# Reading a nanobody interface on an Actinomycetes N-acetyltransferase

The site on this N-acetyltransferase from Actinomycetes posed an awkward chemical problem. It consisted largely of beta strands, with greasy side chains lying among charged and polar groups. Covering the greasy parts of such a surface is favorable, but any polar group stripped of its water needs a new partner.

Target sequence: MKSDAKVTDAPGARRYEAHVEGRLAGFATYIRTPEMVAFLHTEVDPEFEGRGVGSSLARHALDEARERGQSVLAACPFIAGWIAHHPEYEDLEYRPRSAVSD

Starting nanobody (VHH, 118 residues): EVQLVESGGGLVQPGGSLRLSCAASGFTFSSSLMSWVRQAPGKGLEWIGRIDSSGSPVYNPSLKSLVTISRDNSKNTLYLQMNSLRAEDTATYYCARWPIKIIEEEYWGQGTTVTVSS

Folding the sequences together gives this model.
């Protein structure tokens, strides 16, 4: 199945939003810091299940983190599972510098 | 109406410990996804961790040895225990409820200030 979801960053709401036919179909919430972006929760509206909304959110959000040079902390199960099935994103994993200096 | 009220901040000496509280009302706290976030003066937000409705926390790896997040659903209260505090832990600490349904919105408390100084 091919997704027709349009994913955009909504920084005022701290989430990526996926719209299908102009309707909000899902979101991935985050906290963005200078060191990394932590994804906290991903939700897909049941009406839009099976339309690739969650995959579109994960792909867009992870690709943008790479473009920004940011590491990713997948604190939500959906994004964590996405990375497990798409190991090309494993290089984004957050590595804390302060833990090394202790 | 959703309300989140942090407390327990103040002045503490380096090496000390502090427990922050976040009193919640206006929503079903026991089913919520909660986080602690801090902001040091002149810096961006730093995510500390989140805790789900079952009490299972996930932490920022850089802070894991410093902090413990817990919740008491019978008191509608979220906690942050901080140990071995350093000057760099000086910040305003916020609790936040994250949306888990399309119709929910994020809510943040007003914050409580922790100053670590001799």
């Amino acid at each position: 199945m091919k997704s027709d979801a349009k994913v955009t960053d909504a920084p005022g709401a701290r989430r990526y939003e996926a719209h299908v036919e102009g309707r909000l179909a899902g979101f991935a919430t985050y906290i963005r810091t200078p060191e990394m972006v932590a994804f906290l929760h991903t939700e897909v509206d049941p009406e839009f299940e099976g339309r690739g909304v969650g995959s579109s959110l994960a792909r867009h959000a992870l690709d943008e983190a790479r473009e920004r040079g940011q590491s990713v902390l997948a604190a939500c199960p959906f994004i964590a599972g996405w990375i497990a099935h798409h190991p090309e994103y494993e290089d984004l994993e957050y590595r804390p510098r302060s833990a090394v200096s202790d | 109406e959703v309300q989140l009220v942090e407390s327990g901040g103040g002045l503490v000496q380096p090496g000390g410990s502090l427990r922050l509280s976040c009193a919640a009302s206006g929503f079903t706290f026991s089913s919520s996804l909660m986080s602690w976030v801090r902001q040091a003066p002149g810096k961006g937000l730093e995510w500390i961790g989140r805790i789900d409705s079952s009490g299972s926390p996930v932490y920022n790896p850089s802070l894991k040895s410093l902090v413990t997040i817990s919740r008491d659903n019978s008191k509608n209260t979220l906690y942050l225990q901080m140990n071995s505090l350093r000057a760099e832990d000086t910040a305003t600490y916020y609790c936040a409820r994250w949306p888990i349904k399309i119709i929910e919105e994020e809510y943040w408390g007003q914050g409580t200030t922790v100053t670590v100084s001799s």

Every structure and binding outcome here was computed rather than measured. Numbering runs sequentially along each chain and follows no antibody scheme. A script chose the edits, all in the binder, and each design was built on and compared with the best so far, which I call the reference.

## CDR3 and CDR1 near the target's L40 and H41

Binding-wise, the W98->Y variant was predicted to be essentially unchanged. In CDR3, W98 lay against the target's I31 and L40, and tyrosine kept those contacts, while the binder's L33 also reached L40. The indole apparently offered nothing that a smaller ring could not. The starting design remained the reference.

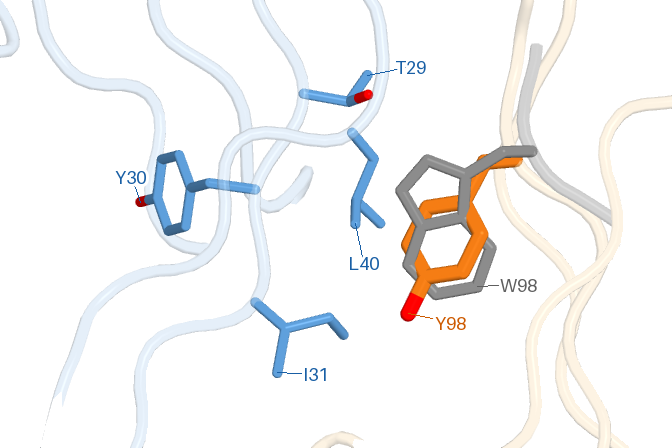
W98->Y, with the old side chain in gray, the new one in orange and target residues T29, Y30, I31 and L40 in blue. Only one of the repeated predictions is pictured each time, with dashes for its possible hydrogen bonds; the discussion ignores those that don't recur across predictions.

The modeled complex suggested that L33->R, versus the reference, loosened binding to the target. This CDR1 leucine rested on the target's H41, and with arginine the nanobody could not be placed reliably. A long, charged side chain was probably a poor substitute for compact hydrocarbon against the histidine ring. L33 stayed.

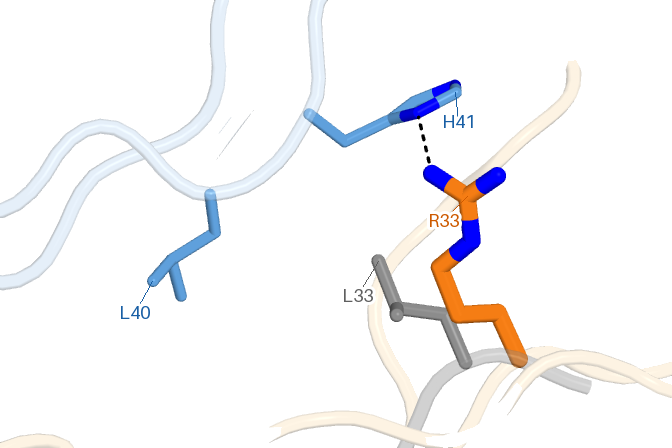
L33->R beside target residues L40 and H41.

## CDR3 along the target's F27 strand

Predicted binding strength for the I102->H variant seemed lower than for the reference. I102 covered the target's L24, G26 and F27, whereas histidine yielded no trustworthy complex. Glycine in a strand leaves room for a partner's side chain, and a flat, polar imidazole may have filled that room poorly.

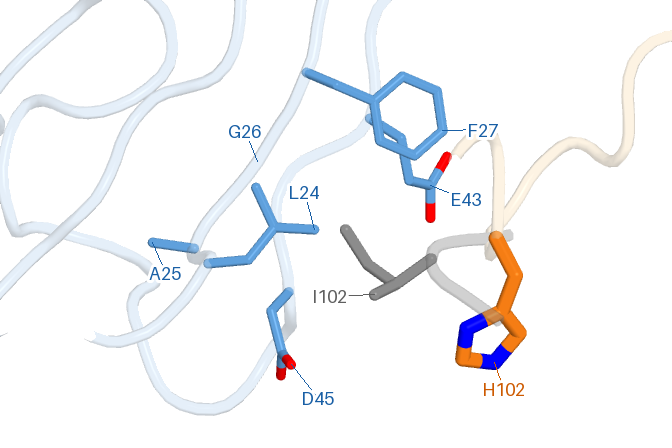
I102->H overlaid on the reference pose, near target residues L24, G26, F27 and D45.

In silico, I102->T was expected to lower affinity for the target. Threonine keeps isoleucine's beta branch but is shorter and carries a hydroxyl. No dependable binding mode emerged, suggesting that branching alone could not replace hydrocarbon over the target's L24 and F27. Isoleucine was retained.

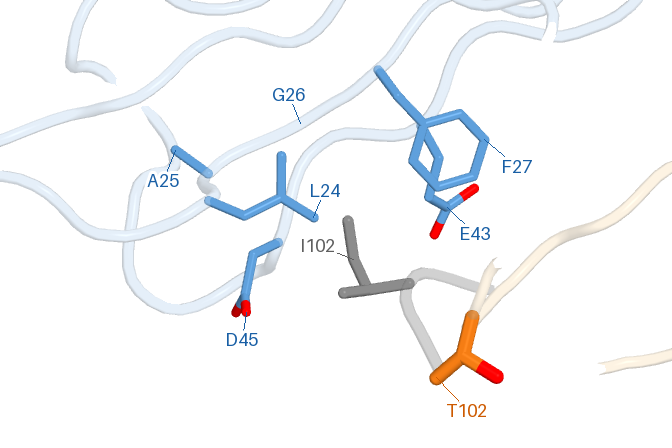
I102->T superimposed on the reference pose, with target residues L24 through F27, E43 and D45.

When P99->R was modeled, the complex with the target was destabilized. Proline sat against the target's F27 and T29, and the arginine design had no well-defined placement. The added bulk, the charge or both could have been responsible. The edit was dropped.

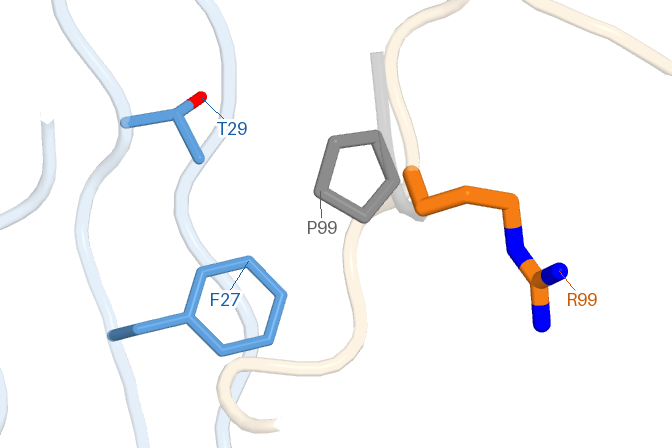
P99->R laid onto the reference pose, next to target residues F27 and T29.

If I had to sum up the prediction for P99->A in a word, it'd be better. Alanine only grazed the target's F27 and T29, where proline had made firmer contact. Elsewhere, though, the binder's L33 reached the target's L40, and its N60 gained a hydrogen bond to the target's E35. My inference is that removing the proline ring let the loop and its surroundings settle more comfortably. This design became the reference.

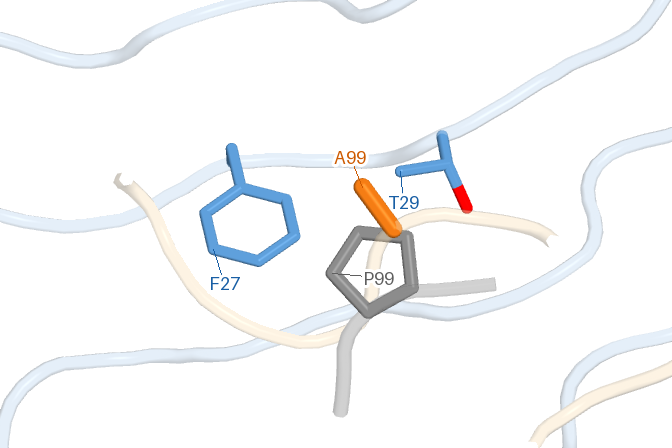
P99->A with target residues F27 and T29.

## The framework beside the target's A75

Binding-wise, the R50->M variant was predicted to be severely impaired. R50, where CDR2 leaves the framework, donated a hydrogen bond to the backbone of the target's A75. Methionine's side chain cannot do that, and the design lost any convincing fit. In this reference, the polar link seemed to matter, and R50 stayed.

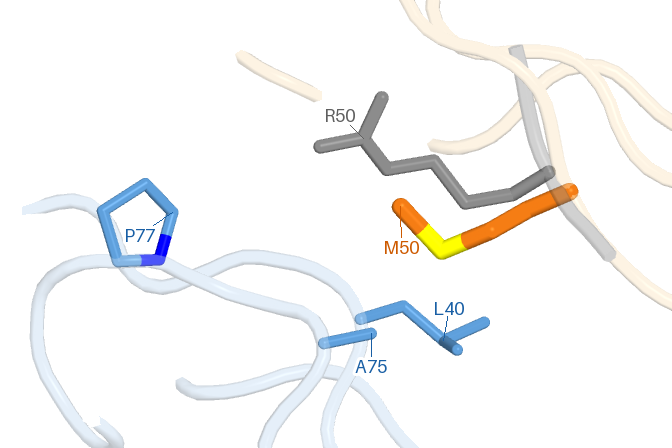
R50->M near target residues L40, A75 and P77.

## Across the CDR3 loop

The modeled complex suggested that A99->L greatly loosened binding relative to the reference. Alanine had only brushed the target's F27 and T29, and leucine left the nanobody's position uncertain. Since uncharged leucine and charged arginine both fared badly, size looked like the shared problem, perhaps through the shape of the loop rather than a direct clash. A99 was kept.

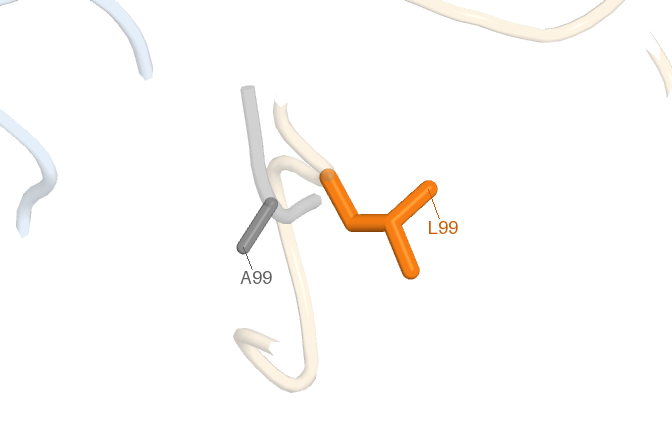
A99->L overlaid on the reference pose, with no target residue near enough to be drawn.

Computed binding strength for the E106->P variant seemed far lower than for the reference. E106 lay along the target's R14 and formed a salt bridge with it, while proline gave no reliable complex. Proline both removes the charge and restricts the backbone, so this design could not separate those costs. Glutamate stayed.

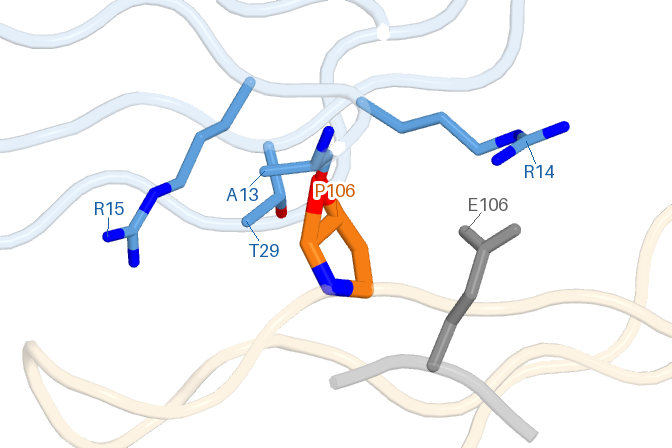
E106->P with target residues A13, R14, R15 and T29.

In silico, I100->S was expected to lower affinity sharply. I100 leaned on the target's H41, and the serine design could not be positioned with any certainty. Serine probably offered too little nonpolar surface to cover the ring, and the edit was discarded.

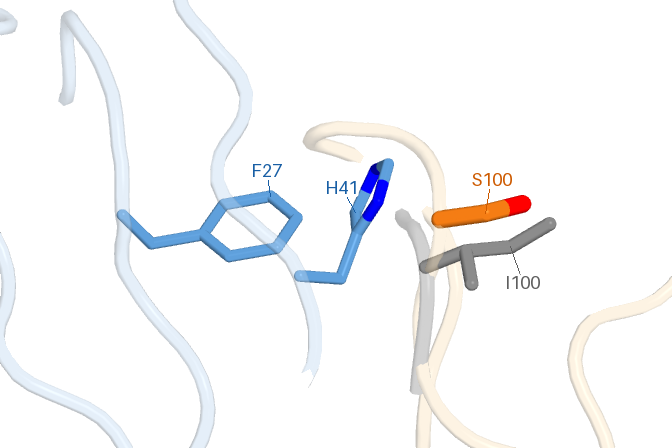
I100->S beside target residues F27 and H41.

When I102->W was modeled, the complex was strongly destabilized. In this reference, I102 contacted the target's L24 and F27 and made a backbone hydrogen bond with the target's R15. Tryptophan produced no credible arrangement. Hydrophobicity alone was apparently insufficient, and the large indole may have pushed the loop off the strand. I102 remained.

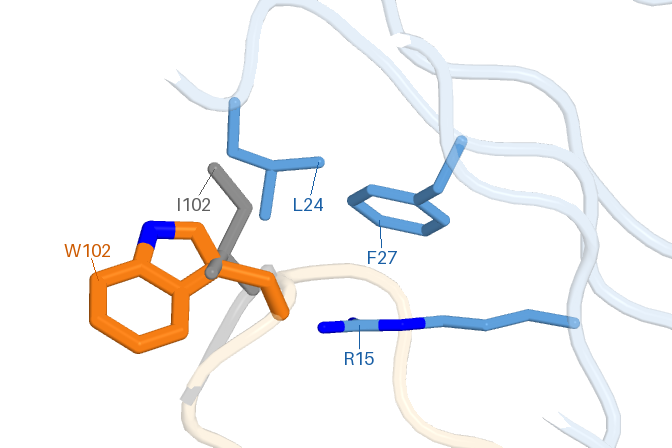
I102->W laid onto the reference pose, near target residues R15, L24 and F27.

Summed up in a word, the prediction for W98->I was better. Tryptophan had touched the target's R14, I31 and L40, whereas isoleucine met T29 and L40. The binder's R50 now hydrogen-bonded to the backbone of the target's L40, and the binder's S62 traded contact with the target's P96 for a hydrogen bond to Y94. The binder's L33 lost its contact with L40. A smaller aliphatic residue seemed to let the whole face reseat, and this design became the reference, carrying A99 and I98.

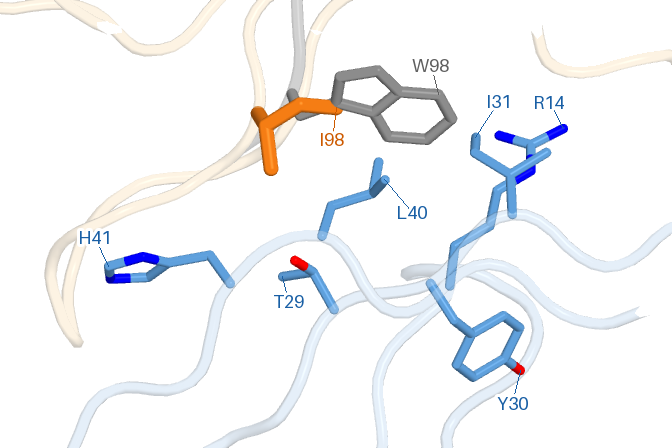
W98->I among target residues R14, T29, I31, L40 and H41.

## CDR2 and CDR1 around the target's L40

Binding-wise, the R50->M variant of this new reference was predicted to be improved. Methionine gave up arginine's hydrogen bond to the target's L40 backbone and nestled against L40 and A75. The binder's N60 gained contact with the target's L73, while its V58 left the target's A75 and its S62 lost the bond to Y94.

The same edit had fared very badly earlier, and the two backgrounds differed only at binder position 98. Plausibly, replacing tryptophan had changed the fit around the target's L40 enough for nonpolar contact to outweigh a hydrogen bond. M50 was carried forward in the reference.

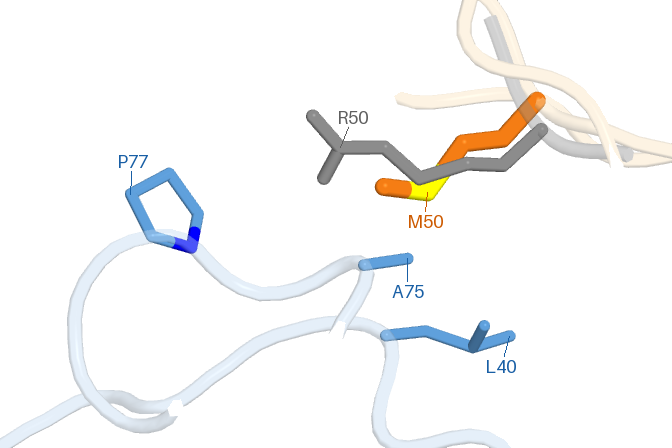
R50->M in the I98 background, with target residues L40, A75 and P77.

The modeled complex suggested that M50->V, versus the reference, loosened binding drastically. Methionine spanned the target's L40 and A75, while valine gave no dependable placement. Its short, branched side chain probably could not reach across the same space, so methionine stayed.

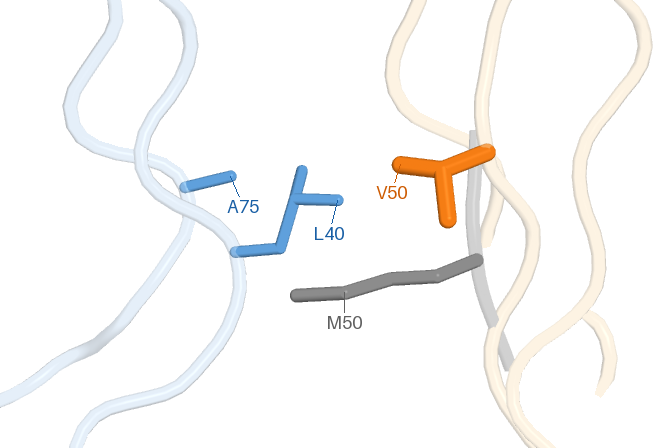
M50->V beside target residues L40 and A75.

Predicted binding strength for the S35->G variant seemed much lower than for the reference. This CDR1 serine only skimmed the target's L40, yet glycine left the complex poorly defined. The contacts did not explain so large an effect, though glycine may have loosened the nanobody's own structure. S35 was retained.

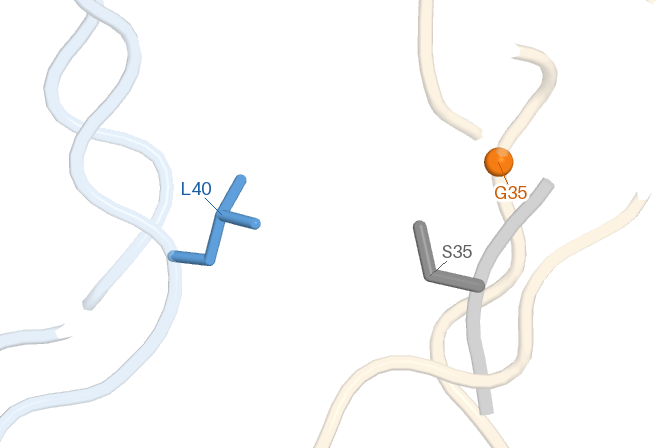
S35->G next to target residue L40.

## CDR3 and CDR2 side chains across the sheet

In silico, I102->L was not expected to alter affinity appreciably. Isoleucine now contacted the target's L24, G26, F27 and D45, and leucine kept all of these and added A25. An aliphatic residue of the same size apparently served equally well, and the extra contact brought no clear gain. The reference kept I102.

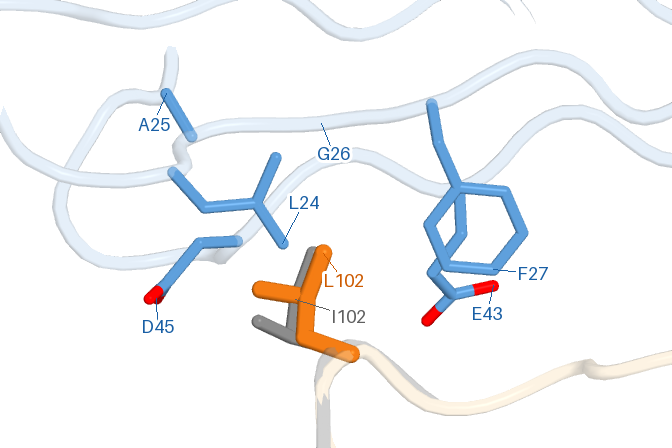
I102->L with target residues L24 through F27, E43 and D45.

When M50->L was modeled, the complex was heavily destabilized. Methionine's fit against the target's L40 and A75 gave way to an uncertain arrangement. Leucine is close to methionine in size, so together with valine it pointed to shape: a flexible, unbranched chain may have threaded in where branched ones could not. M50 stayed.

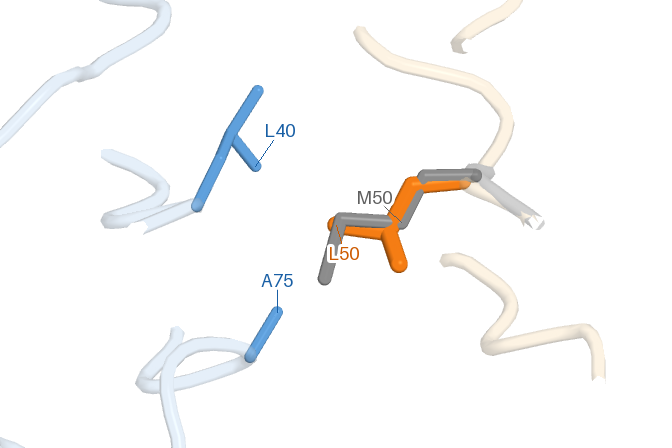
M50->L superimposed on the reference pose, near target residues L40 and A75.

If I had to give the computed effect of I100->T one word, it'd be neutral. Threonine rested on the target's H41 as isoleucine had. It shares a beta branch and methyl group with isoleucine that serine lacks, which may explain the contrast, although serine was tried on an earlier reference. The edit was not carried forward.

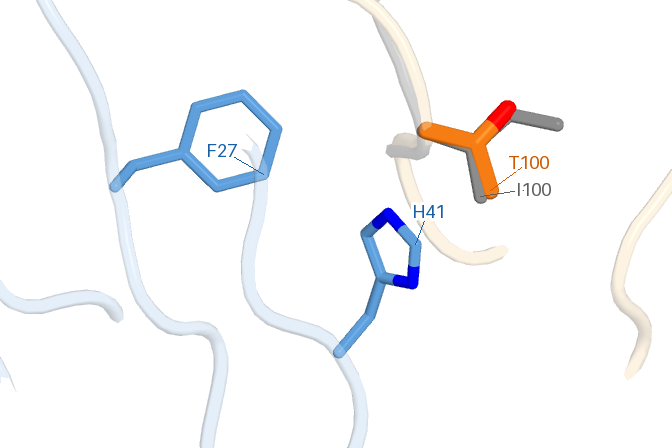
I100->T beside target residues F27 and H41.

Binding-wise, the I102->R variant was predicted to be badly impaired. Isoleucine's neighbors on the target included the acidic D45 as well as L24, G26 and F27, but arginine found no reliable binding mode. The spot seemed to behave as a nonpolar patch of limited size despite the nearby charge. The reference stood.

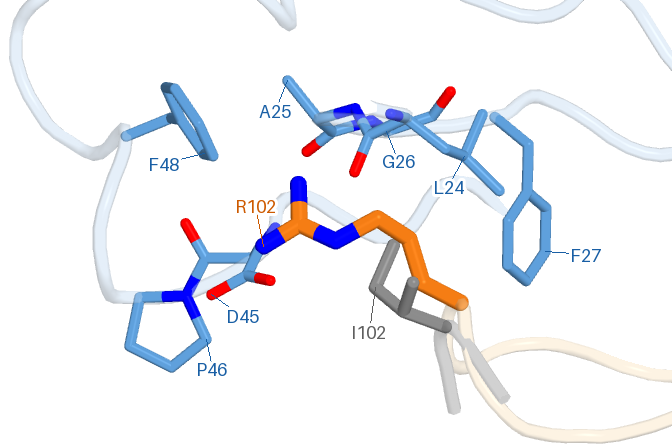
I102->R overlaid on the reference pose, among target residues L24, F27, D45, P46 and F48.

## What the target's surface asked of a binder

The best design overall was R50->M/W98->I/P99->A. It was predicted to bind far better than the start, with a confidently modeled interface.

Final sequence: EVQLVESGGGLVQPGGSLRLSCAASGFTFSSSLMSWVRQAPGKGLEWIGMIDSSGSPVYNPSLKSLVTISRDNSKNTLYLQMNSLRAEDTATYYCARIAIKIIEEEYWGQGTTVTVSS

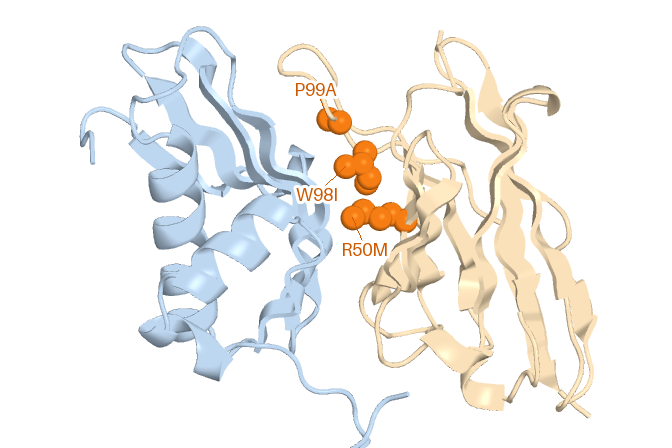
The whole final complex, with the target in pale blue, the binder in pale orange and the side chains that differ from the start as orange spheres.

The predictions favored a broad, mostly nonpolar face, much of it supplied by framework residues that were never edited. The binder's W47 covered the target's I31, A38, L40, L73 and A75. Its V37 and W108 also met the target's I31, its N60 met L73, and its P61 lay against L73, Y94 and P96.

Around the target's L40, they favored isoleucine over an aromatic ring at binder position 98, paired with unbranched methionine at 50. That preference was conditional, since arginine did much better than methionine while W98 was present. Along the binder's CDR3, they favored small alanine at 99, isoleucine or threonine at 100 against the target's H41, and isoleucine or leucine at 102 over the target's L24, G26 and F27. They also favored keeping the binder's L33, S35 and E106, the last paired with the target's R14.

By the same predictions, the things to avoid in the binder were arginine at 33, bulky residues at 99, polar, charged or oversized residues at 102, valine or leucine at 50, serine at 100, glycine at 35 and proline at 106.